The target was an acyl carrier protein from Sphingomonas, possibly a single domain of it.

Target sequence: MLDRLGLGGDGDEIEAIEDVERDFHVKIETTTAIEWRTVGDVYNALLLVLPDYVKAQPTTWRRFCRALCQVTGDDPEAVGRDTILIGRPWGVIAGIRRLFGR

Starting minibinder sequence: SSLKEKIKKAFDEFYKELAKAIEKAKDKELKEFLEEIHQILGENADDIESKIDALLPAVITILMFLNQYEGYEDVRKAAKELAELIEEYKKQ

Predicted complex (target, then binder):
Amino acid sequence: MLDRLGLGGDGDEIEAIEDVERDFHVKIETTTAIEWRTVGDVYNALLLVLPDYVKAQPTTWRRFCRALCQVTGDDPEAVGRDTILIGRPWGVIAGIRRLFGR
Amino acid sequence: SSLKEKIKKAFDEFYKELAKAIEKAKDKELKEFLEEIHQILGENADDIESKIDALLPAVITILMFLNQYEGYEDVRKAAKELAELIEEYKKQ
Repeated sequence: MLDRLGLGGDGDEIEAIEDVERDFHVKIETTTAIEWRTVGDVYNALLLVLPDYVKAQPTTWRRFCRALCQVTGDDPEAVGRDTILIGRPWGVIAGIRRLFGR
Repeated sequence: SSLKEKIKKAFDEFYKELAKAIEKAKDKELKEFLEEIHQILGENADDIESKIDALLPAVITILMFLNQYEGYEDVRKAAKELAELIEEYKKQ
């Protein structure tokens, strides 16, 4: 079970969410991002906008993990609901610094 | 006042709340993170209105990092209000 994803640099968390939105053809509400800590939190936000028949599919969780992990290259088979979204502090700081230029 | 003026005001409030969070942080890793973020934002504060495209993902990332810790409601609220104003600005 992966403890955390490698998100938190150069806007890659936004890119990861956009990959999920693109794969499922939905728009996830940005107001819910304020509460997100784990992969499960993002999945619950996705479930709020998915049609019932998609939510009922047994493959939906793994499909979501594959889309979410594209930007970081993390193993989607190792991802759990409690996997933390944001990477370690040094990586996050470096990512934010890059957003404002070097 | 315009949305850009509201964003600048919300940024200043968020910046003040970051300083307060640094003072009360007991976790060394969190304290160091907040200090570095405060420095980065401070270096860009003078022209923050020209950097809104960088500010939004930065604020979201800071919020997501803070979500690992209990408390810090004042700084989290200020960050949320700032992010919401930037999202509103981008819809125009």

All structures and effects on binding were computed from predictions of the interface; none was measured.

## Mutant 1

The binder mutations Phe33Val, Ala54Asp, Gln68Trp and Lys80Val together gave a poorer predicted binder than the starting design, which remained the incumbent. The mutant could not be placed reliably on the target. Originally, Phe33 in binder helix 2 had rested against target Pro89, Val92 and Ile93, and Ala54 in helix 3 against target Leu99 and Phe100. Shrinking the first and charging the second may have disrupted these hydrophobic contacts, although no mutation was isolated.

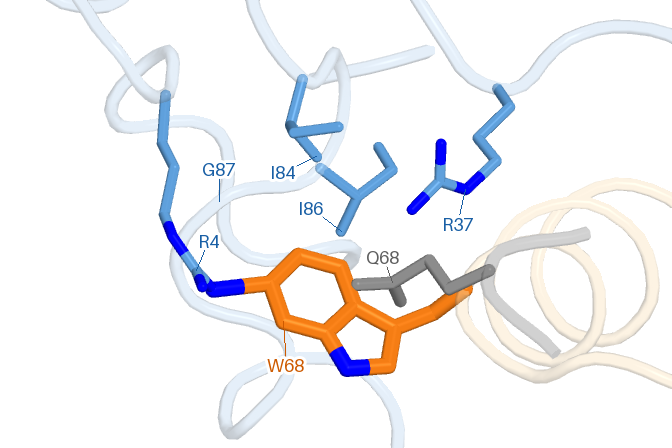
Gln68Trp near target Arg4, Arg37, Ile84 and Ile86, with the old side chain gray, the new one orange and target residues blue. Only one of the repeated predictions is pictured each time, with dashes for its possible hydrogen bonds; only those that persist from model to model count as bonds in the text.

## Mutant 2

With Gln68Val alone, the mutant was a comparable predicted binder and was not retained. Valine, in binder helix 3, kept the contact with target Ile84 but could not form the glutamine's hydrogen bond to target Arg4. That bond appeared dispensable in this background.

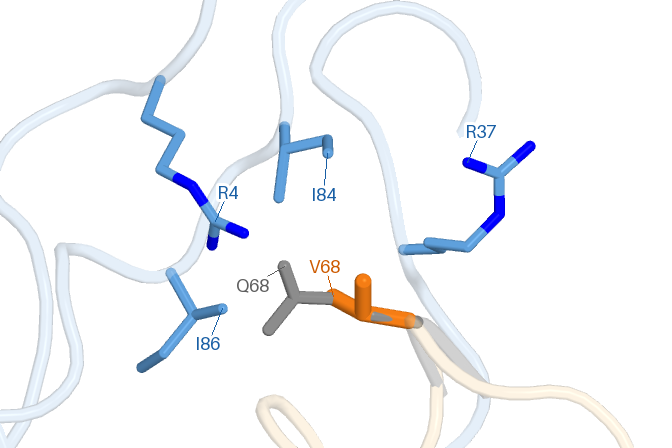
Gln68Val with target Arg4, Arg37, Ile84 and Ile86.

## Mutant 3

Thr61Leu produced a better predicted binder, which became the incumbent. The threonine, in helix 3, had touched target Gly8 and Ile96 and hydrogen-bonded to target Glu13. Leucine gave up the hydrogen bond and lay against target Glu13 and Ile96, suggesting that nonpolar bulk suited this site. Elsewhere, binder Ile62 reached target Ile96, binder Gln68 met target Arg37, and binder Glu29 formed a salt bridge with target Arg4.

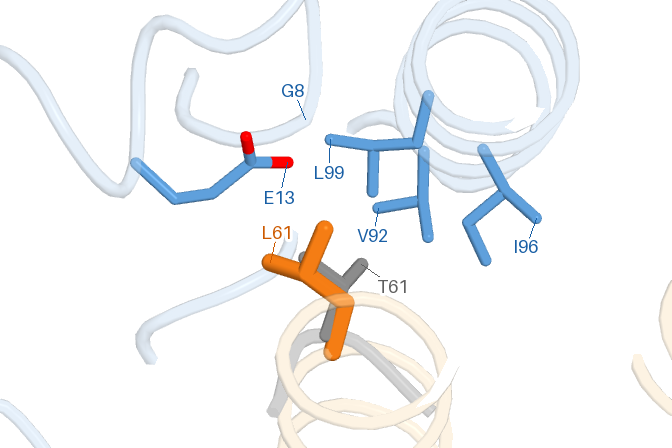
Thr61Leu among target Gly8, Glu13, Val92, Ile96 and Leu99.

## Mutant 4

Gln68Val, now in the Leu61 background, yielded a much poorer predicted binder and was discarded. Valine again kept target Ile84 but lost the glutamine's newly acquired contact with target Arg37. This could explain the contrast with mutant 2, although the loss seemed small for so large an effect.

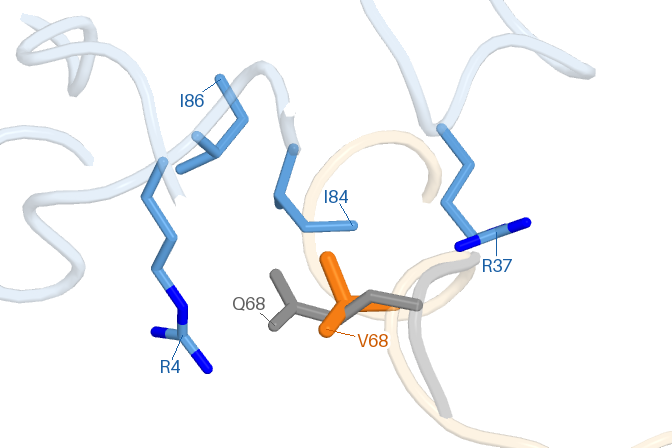
Gln68Val in the Leu61 background, beside target Arg4, Arg37, Ile84 and Ile86.

## Mutant 5

The combination of Phe33Tyr, Leu55Tyr, Pro57Trp and Phe65Val was a poorer predicted binder, leaving the incumbent in place. Tyr33 kept target Ile93 but lost Pro89 and Val92, while Val65 exchanged target Ile86 for Val92. Tyr55 stayed on target Phe100, and Trp57 added target Ile14. The added aromatic bulk apparently did not offset the losses, which included the contact between binder Ile62 and target Ile96.

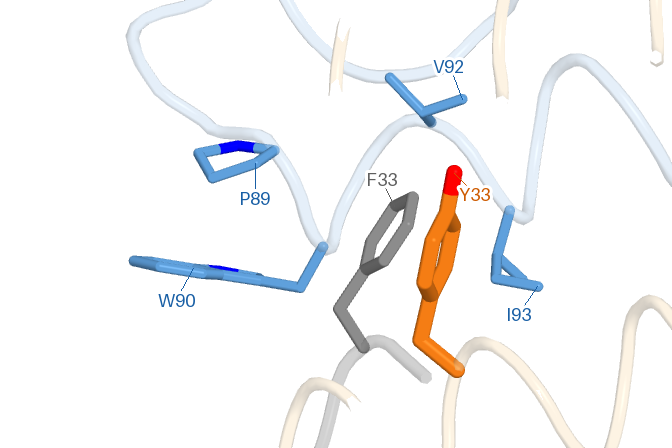
Phe33Tyr with target Pro89, Trp90, Val92 and Ile93.

## Mutant 6

Glu29Leu, Phe33Ile, Ile62Thr and Ala83Gly made neither a better nor a poorer predicted binder, and none was kept. Leu29 and Ile33 both reached target Trp90, at the expense of contacts with target Pro89 and the salt bridge to target Arg4. Thr62 only grazed target Ile96, and Gly83, like the alanine, contributed little contact. Gains and losses may have balanced.

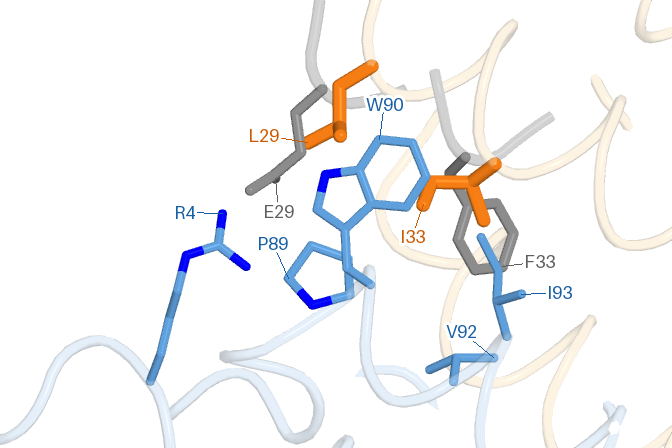
Phe33Ile and Glu29Leu near target Arg4, Pro89, Trp90, Val92 and Ile93.

## Mutant 7

A much poorer predicted binder resulted from Ile62Ala, Asn67Leu, Lys80Leu and Glu87Ser, and the incumbent stood. No dependable binding mode emerged. Asn67, in helix 3, had hydrogen-bonded to the backbone of target Ile34 and Trp36, which a leucine side chain cannot do. The mutations also removed the side chain of Ile62 that had met target Ile96 and the charge of Lys80 that had paired with target Glu35, so the cause remained unresolved.

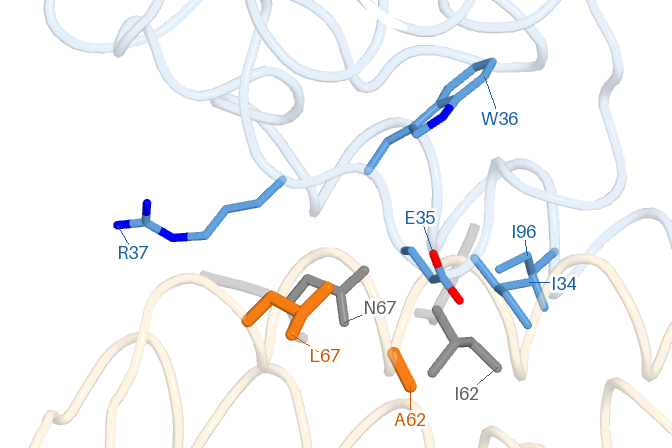
Asn67Leu and Ile62Ala with target Ile34, Glu35, Trp36, Arg37 and Ile96.

## Mutant 8

The mutant carrying Phe33Gln, Leu56Gln, Pro57Lys and Gln68Val was a better predicted binder and replaced the incumbent. In helix 3, Lys57 kept the proline's contact with target Leu99, added target Ile14 and formed a salt bridge with target Glu18. Lysine plausibly suited this site by combining a nonpolar stem with a charged tip. Gln56 gained target Thr30, and binder Ile60 reached target Ile14 and Thr30. Gln33 merely skimmed the phenylalanine's former patch, and Val68 moved to target Ile86. Gln68Val was thus carried forward without ever having helped alone.

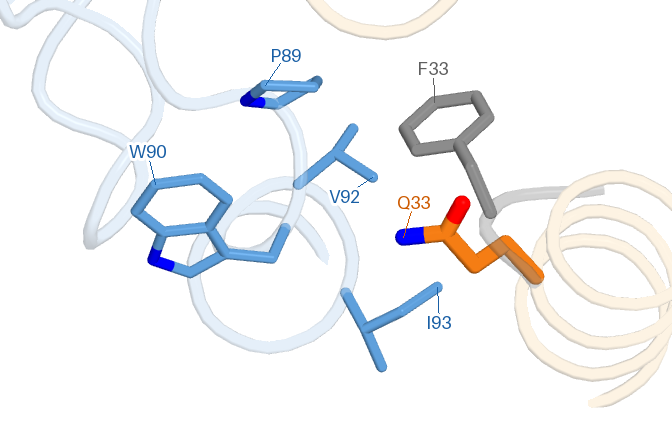
Phe33Gln beside target Pro89, Trp90, Val92 and Ile93.

## Mutant 9

Introducing Glu43Asn, Ile48Met, Leu55Phe and Ala58Arg gave a far poorer predicted binder, which was set aside. Its position on the target was uncertain. Binder Ile48 and Ala58 had both contacted target Phe100, with Leu55 at the margin. A long, charged arginine may have fitted badly where alanine had sat against the ring, though the other mutations could have contributed.

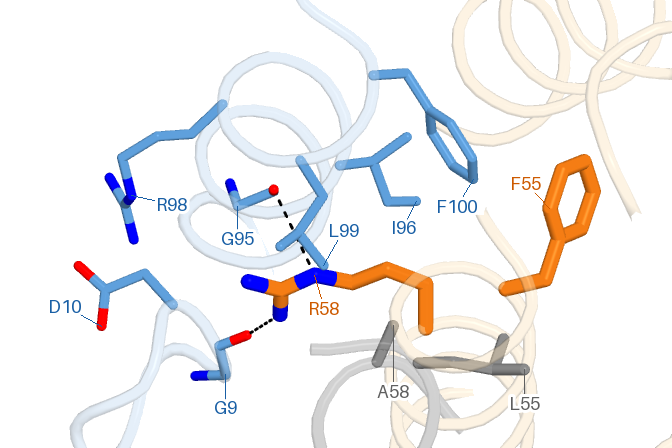
Ala58Arg and Leu55Phe near target Gly95, Ile96, Leu99 and Phe100.

## Mutant 10

Glu36Asp, Ile48Arg, Lys57Arg and Asn67Gln also came as a group and made a much poorer predicted binder; the incumbent was unchanged. Arg57 lost target Ile14 and the salt bridge to target Glu18, Asp36 lost the salt bridge to target Arg97, and Arg48 left target Phe100. Gln67 bonded to the backbone of target Trp36 and Arg37, whereas asparagine had engaged Ala33, Ile34 and Trp36. Conserving charge or an amide group therefore did not conserve the modelled contacts.

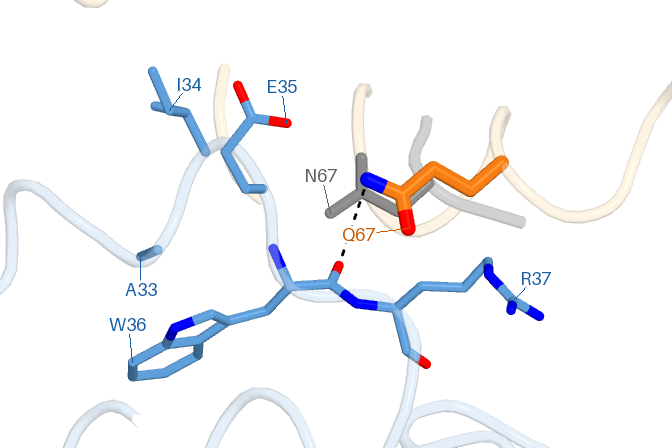
Asn67Gln alongside target Ala33, Ile34, Glu35, Trp36 and Arg37.

## Mutant 11

With Gln33Met, Met64Lys, Asn67Phe and Glu87Ile, the design was a far poorer predicted binder and was dropped. Phe67 touched target Arg37 but made no backbone hydrogen bonds, and Ile87, in helix 4, lost the glutamate's hydrogen bonds to target Thr30. Lys64 lost target Glu13, and binder Lys57 parted from target Ile14 and Glu18. Firmer contact of Met33 with target Pro89, Trp90 and Ile93 seemingly could not compensate.

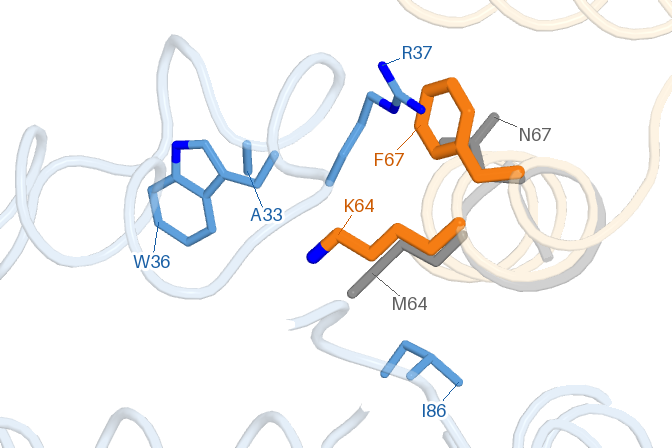
Asn67Phe and Met64Lys near target Ala33, Trp36, Arg37 and Ile86, with the old binder superimposed on the new pose.

## Mutant 12

Leu63Ile left the design an essentially equivalent predicted binder and was not adopted. Both isomers, in helix 3, lay against target Ala33 and Ile34, suggesting tolerance of either shape. Binder Glu29 and Glu32 gained target Trp90, while binder Leu61 and Met64 lost target Glu13.

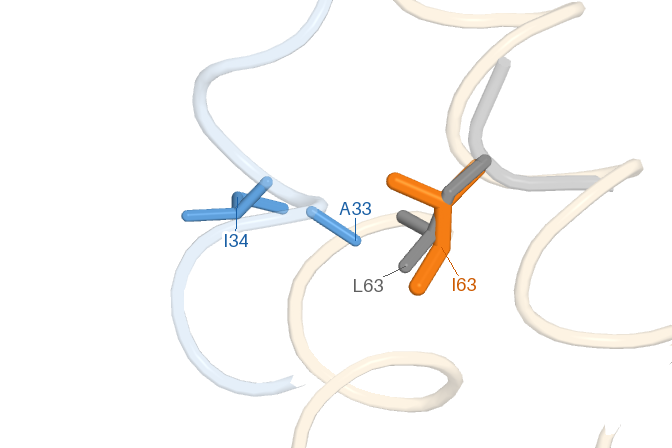
Leu63Ile with target Ala33 and Ile34.

## Mutant 13

Together, Glu36Gln, Phe65Val, Lys77Tyr and Ala83Ser gave a much poorer predicted binder, so the incumbent remained. Gln36 kept target Ile93 but lost the salt bridge to target Arg97. Val65 retained target Val92 without reaching Pro89, and binder Val68 lost target Ile86. Positions 77 and 83 made little contact before or after. Reduced coverage of the target around Ile86 and Pro89 was one possible cause.

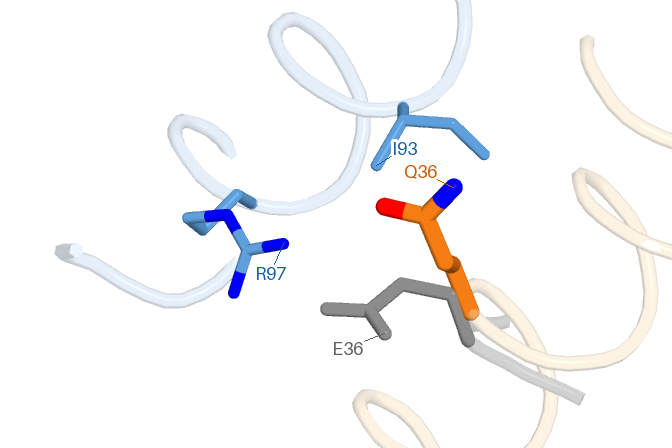
Glu36Gln beside target Ile93 and Arg97.

## Mutant 14

Glu36Gln, Ala58Ser, Ile60Val and Ala83Leu yielded a better predicted binder, and all were carried into a new incumbent. Leu83, in helix 4, rested on target Thr30 and Thr31, which alanine had scarcely reached. Ser58 added target Ile96 while keeping Phe100, and Val60 preserved the isoleucine's contacts with target Ile14, Thr30 and Ala33. The added contacts may have driven the gain. Gln36 again lacked the salt bridge to target Arg97, which was evidently not essential.

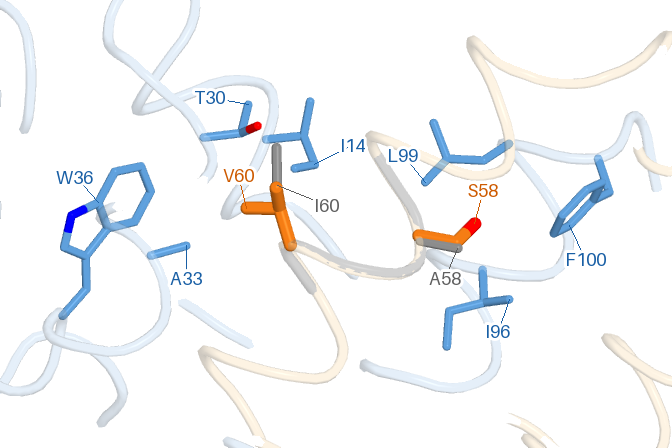
Ile60Val and Ala58Ser among target Ile14, Thr30, Ala33, Ile96 and Phe100.

## Mutant 15

The Ser58Glu, Asn67Val, Lys77Val and Leu83Ser mutant was a far poorer predicted binder and was not kept. No reliable complex was obtained. Val67 could not supply the asparagine's bonds to the target backbone, Glu58 introduced charge at a position facing target Ile96 and Phe100, and Ser83 lacked the bulk that had covered target Thr30 and Thr31. Any of these might have contributed.

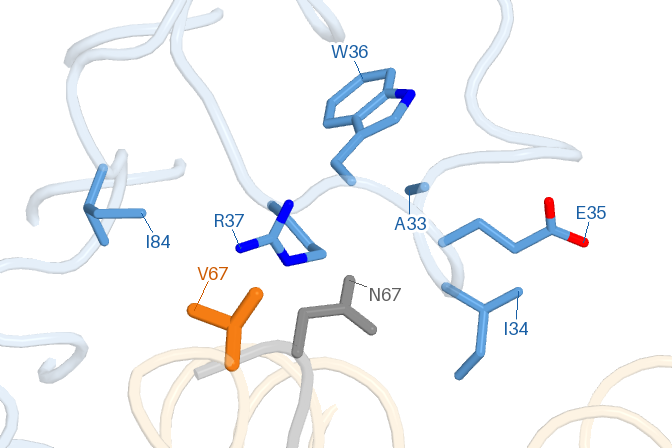
Asn67Val with target Ala33, Ile34, Glu35, Trp36 and Arg37.

## Mutant 16

Combining Gln36Asp, Ile62Ser, Arg76His and Leu83Asn produced a much poorer predicted binder, and the incumbent held. Asp36 stayed on target Ile93, but Ser62 made only marginal contact with target Ile96. In helix 4, His76 lost target Ile34, and Asn83 moved from target Thr30 and Thr31 to Ile34. Binder Gln56 and Lys57 also lost target Thr30 and Ile14, respectively, suggesting a shift extending beyond the mutated sites.

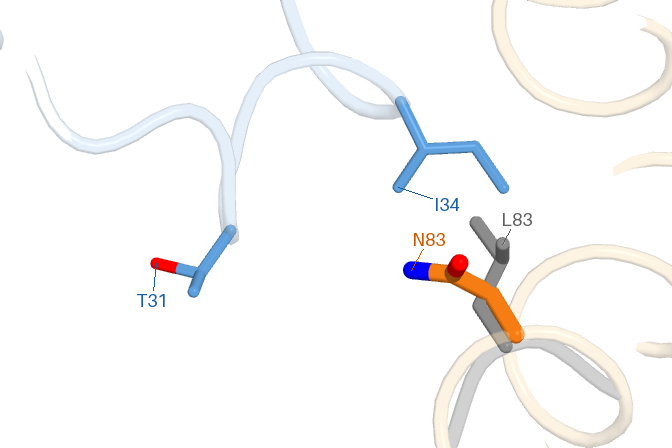
Leu83Asn near target Thr31 and Ile34, with the old binder superimposed on the new pose.

## Mutant 17

Ile40Met, Gln56Leu, Leu83His and Glu87Gln made the design a far poorer predicted binder and were rejected. Met40, in helix 2, added target Ile93 to its contacts with Ile96 and Arg97. However, Leu56, His83 and Gln87 all lost target Thr30, binder Val60 lost target Ile14, and binder Lys57 lost target Ile14 and Glu18. Release of this side of the interface probably outweighed the gain.

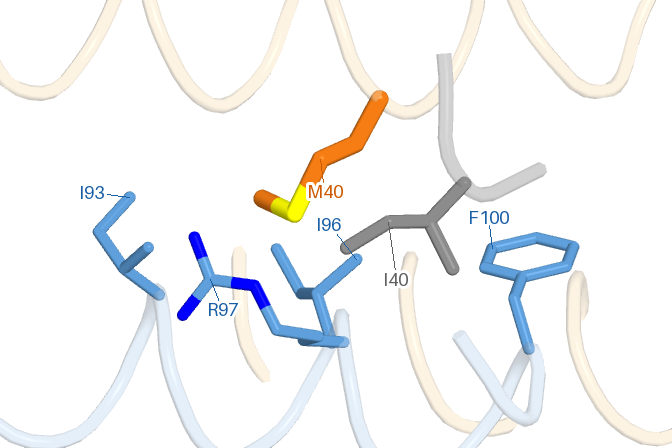
Ile40Met with target Ile93, Ile96, Arg97 and Phe100.

## Mutant 18

The mutant bearing Leu55His, Gln56Ile, Glu87Ile and Lys91Gln was a poorer predicted binder and did not displace the incumbent. Ile56 and Ile87 only brushed target Thr30. Removing Glu87 relieved a like-charge approach to target Glu29 but sacrificed the hydrogen bonds to Thr30, which may have mattered more. His55 and binder Ile40 gained target Phe100, while binder Leu41 and Ile48 lost it.

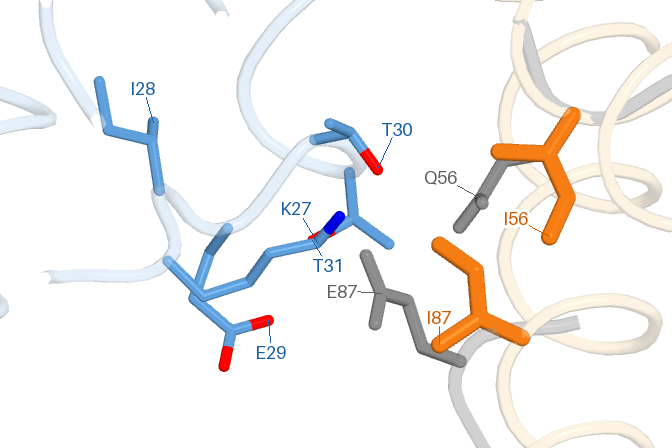
Glu87Ile and Gln56Ile near target Glu29, Thr30 and Thr31.

## Final design and target preferences

Mutant 14 was the best design overall and a far better predicted binder than the start, with a confidently modelled interface. It carried Phe33Gln, Glu36Gln, Leu56Gln, Pro57Lys, Ala58Ser, Ile60Val, Thr61Leu, Gln68Val and Ala83Leu.

Final sequence: SSLKEKIKKAFDEFYKELAKAIEKAKDKELKEQLEQIHQILGENADDIESKIDALQKSVVLILMFLNVYEGYEDVRKAAKELLELIEEYKKQ

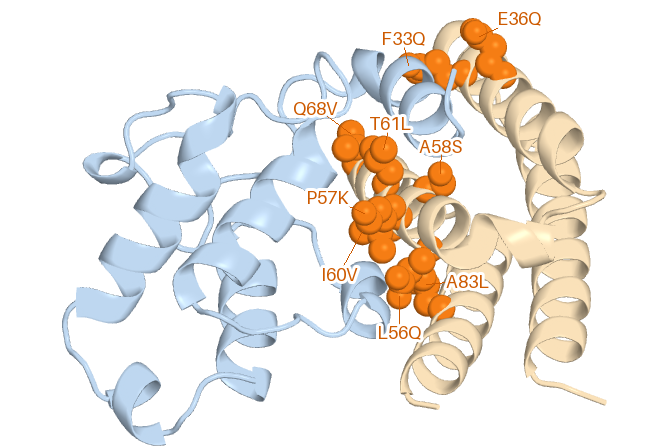
The final complex, with the target pale blue, the binder pale orange and side chains differing from the start as orange spheres.

The predictions favored hydrophobic coverage of target Val92, Ile93, Ile96, Leu99 and Phe100, supplied chiefly by binder Ile37, Ile40, Leu41, Ile48, Leu61, Ile62 and Phe65. Leucine at 61 was the only individually demonstrated gain. Binder position 58 appeared to need a small, uncharged side chain, and positions 60 and 63 accepted branched aliphatic ones.

Around this core, the predictions favored binder Lys57 spanning target Ile14 and Glu18, Asn67 bonding to the target backbone at Ala33, Ile34 and Trp36, and Gln56, Leu83 and Glu87 gathered around target Thr30. Every mutant replacing Asn67 or Glu87 was a poorer predicted binder, although all carried other mutations. With the same caveat, the predictions argued against charge at binder positions 54 and 58, valine at 65 and polar replacements for Leu83. The aromatic ring at binder position 33 and the salt bridge from position 36 were dispensable, while the effect of valine at 68 depended on its background.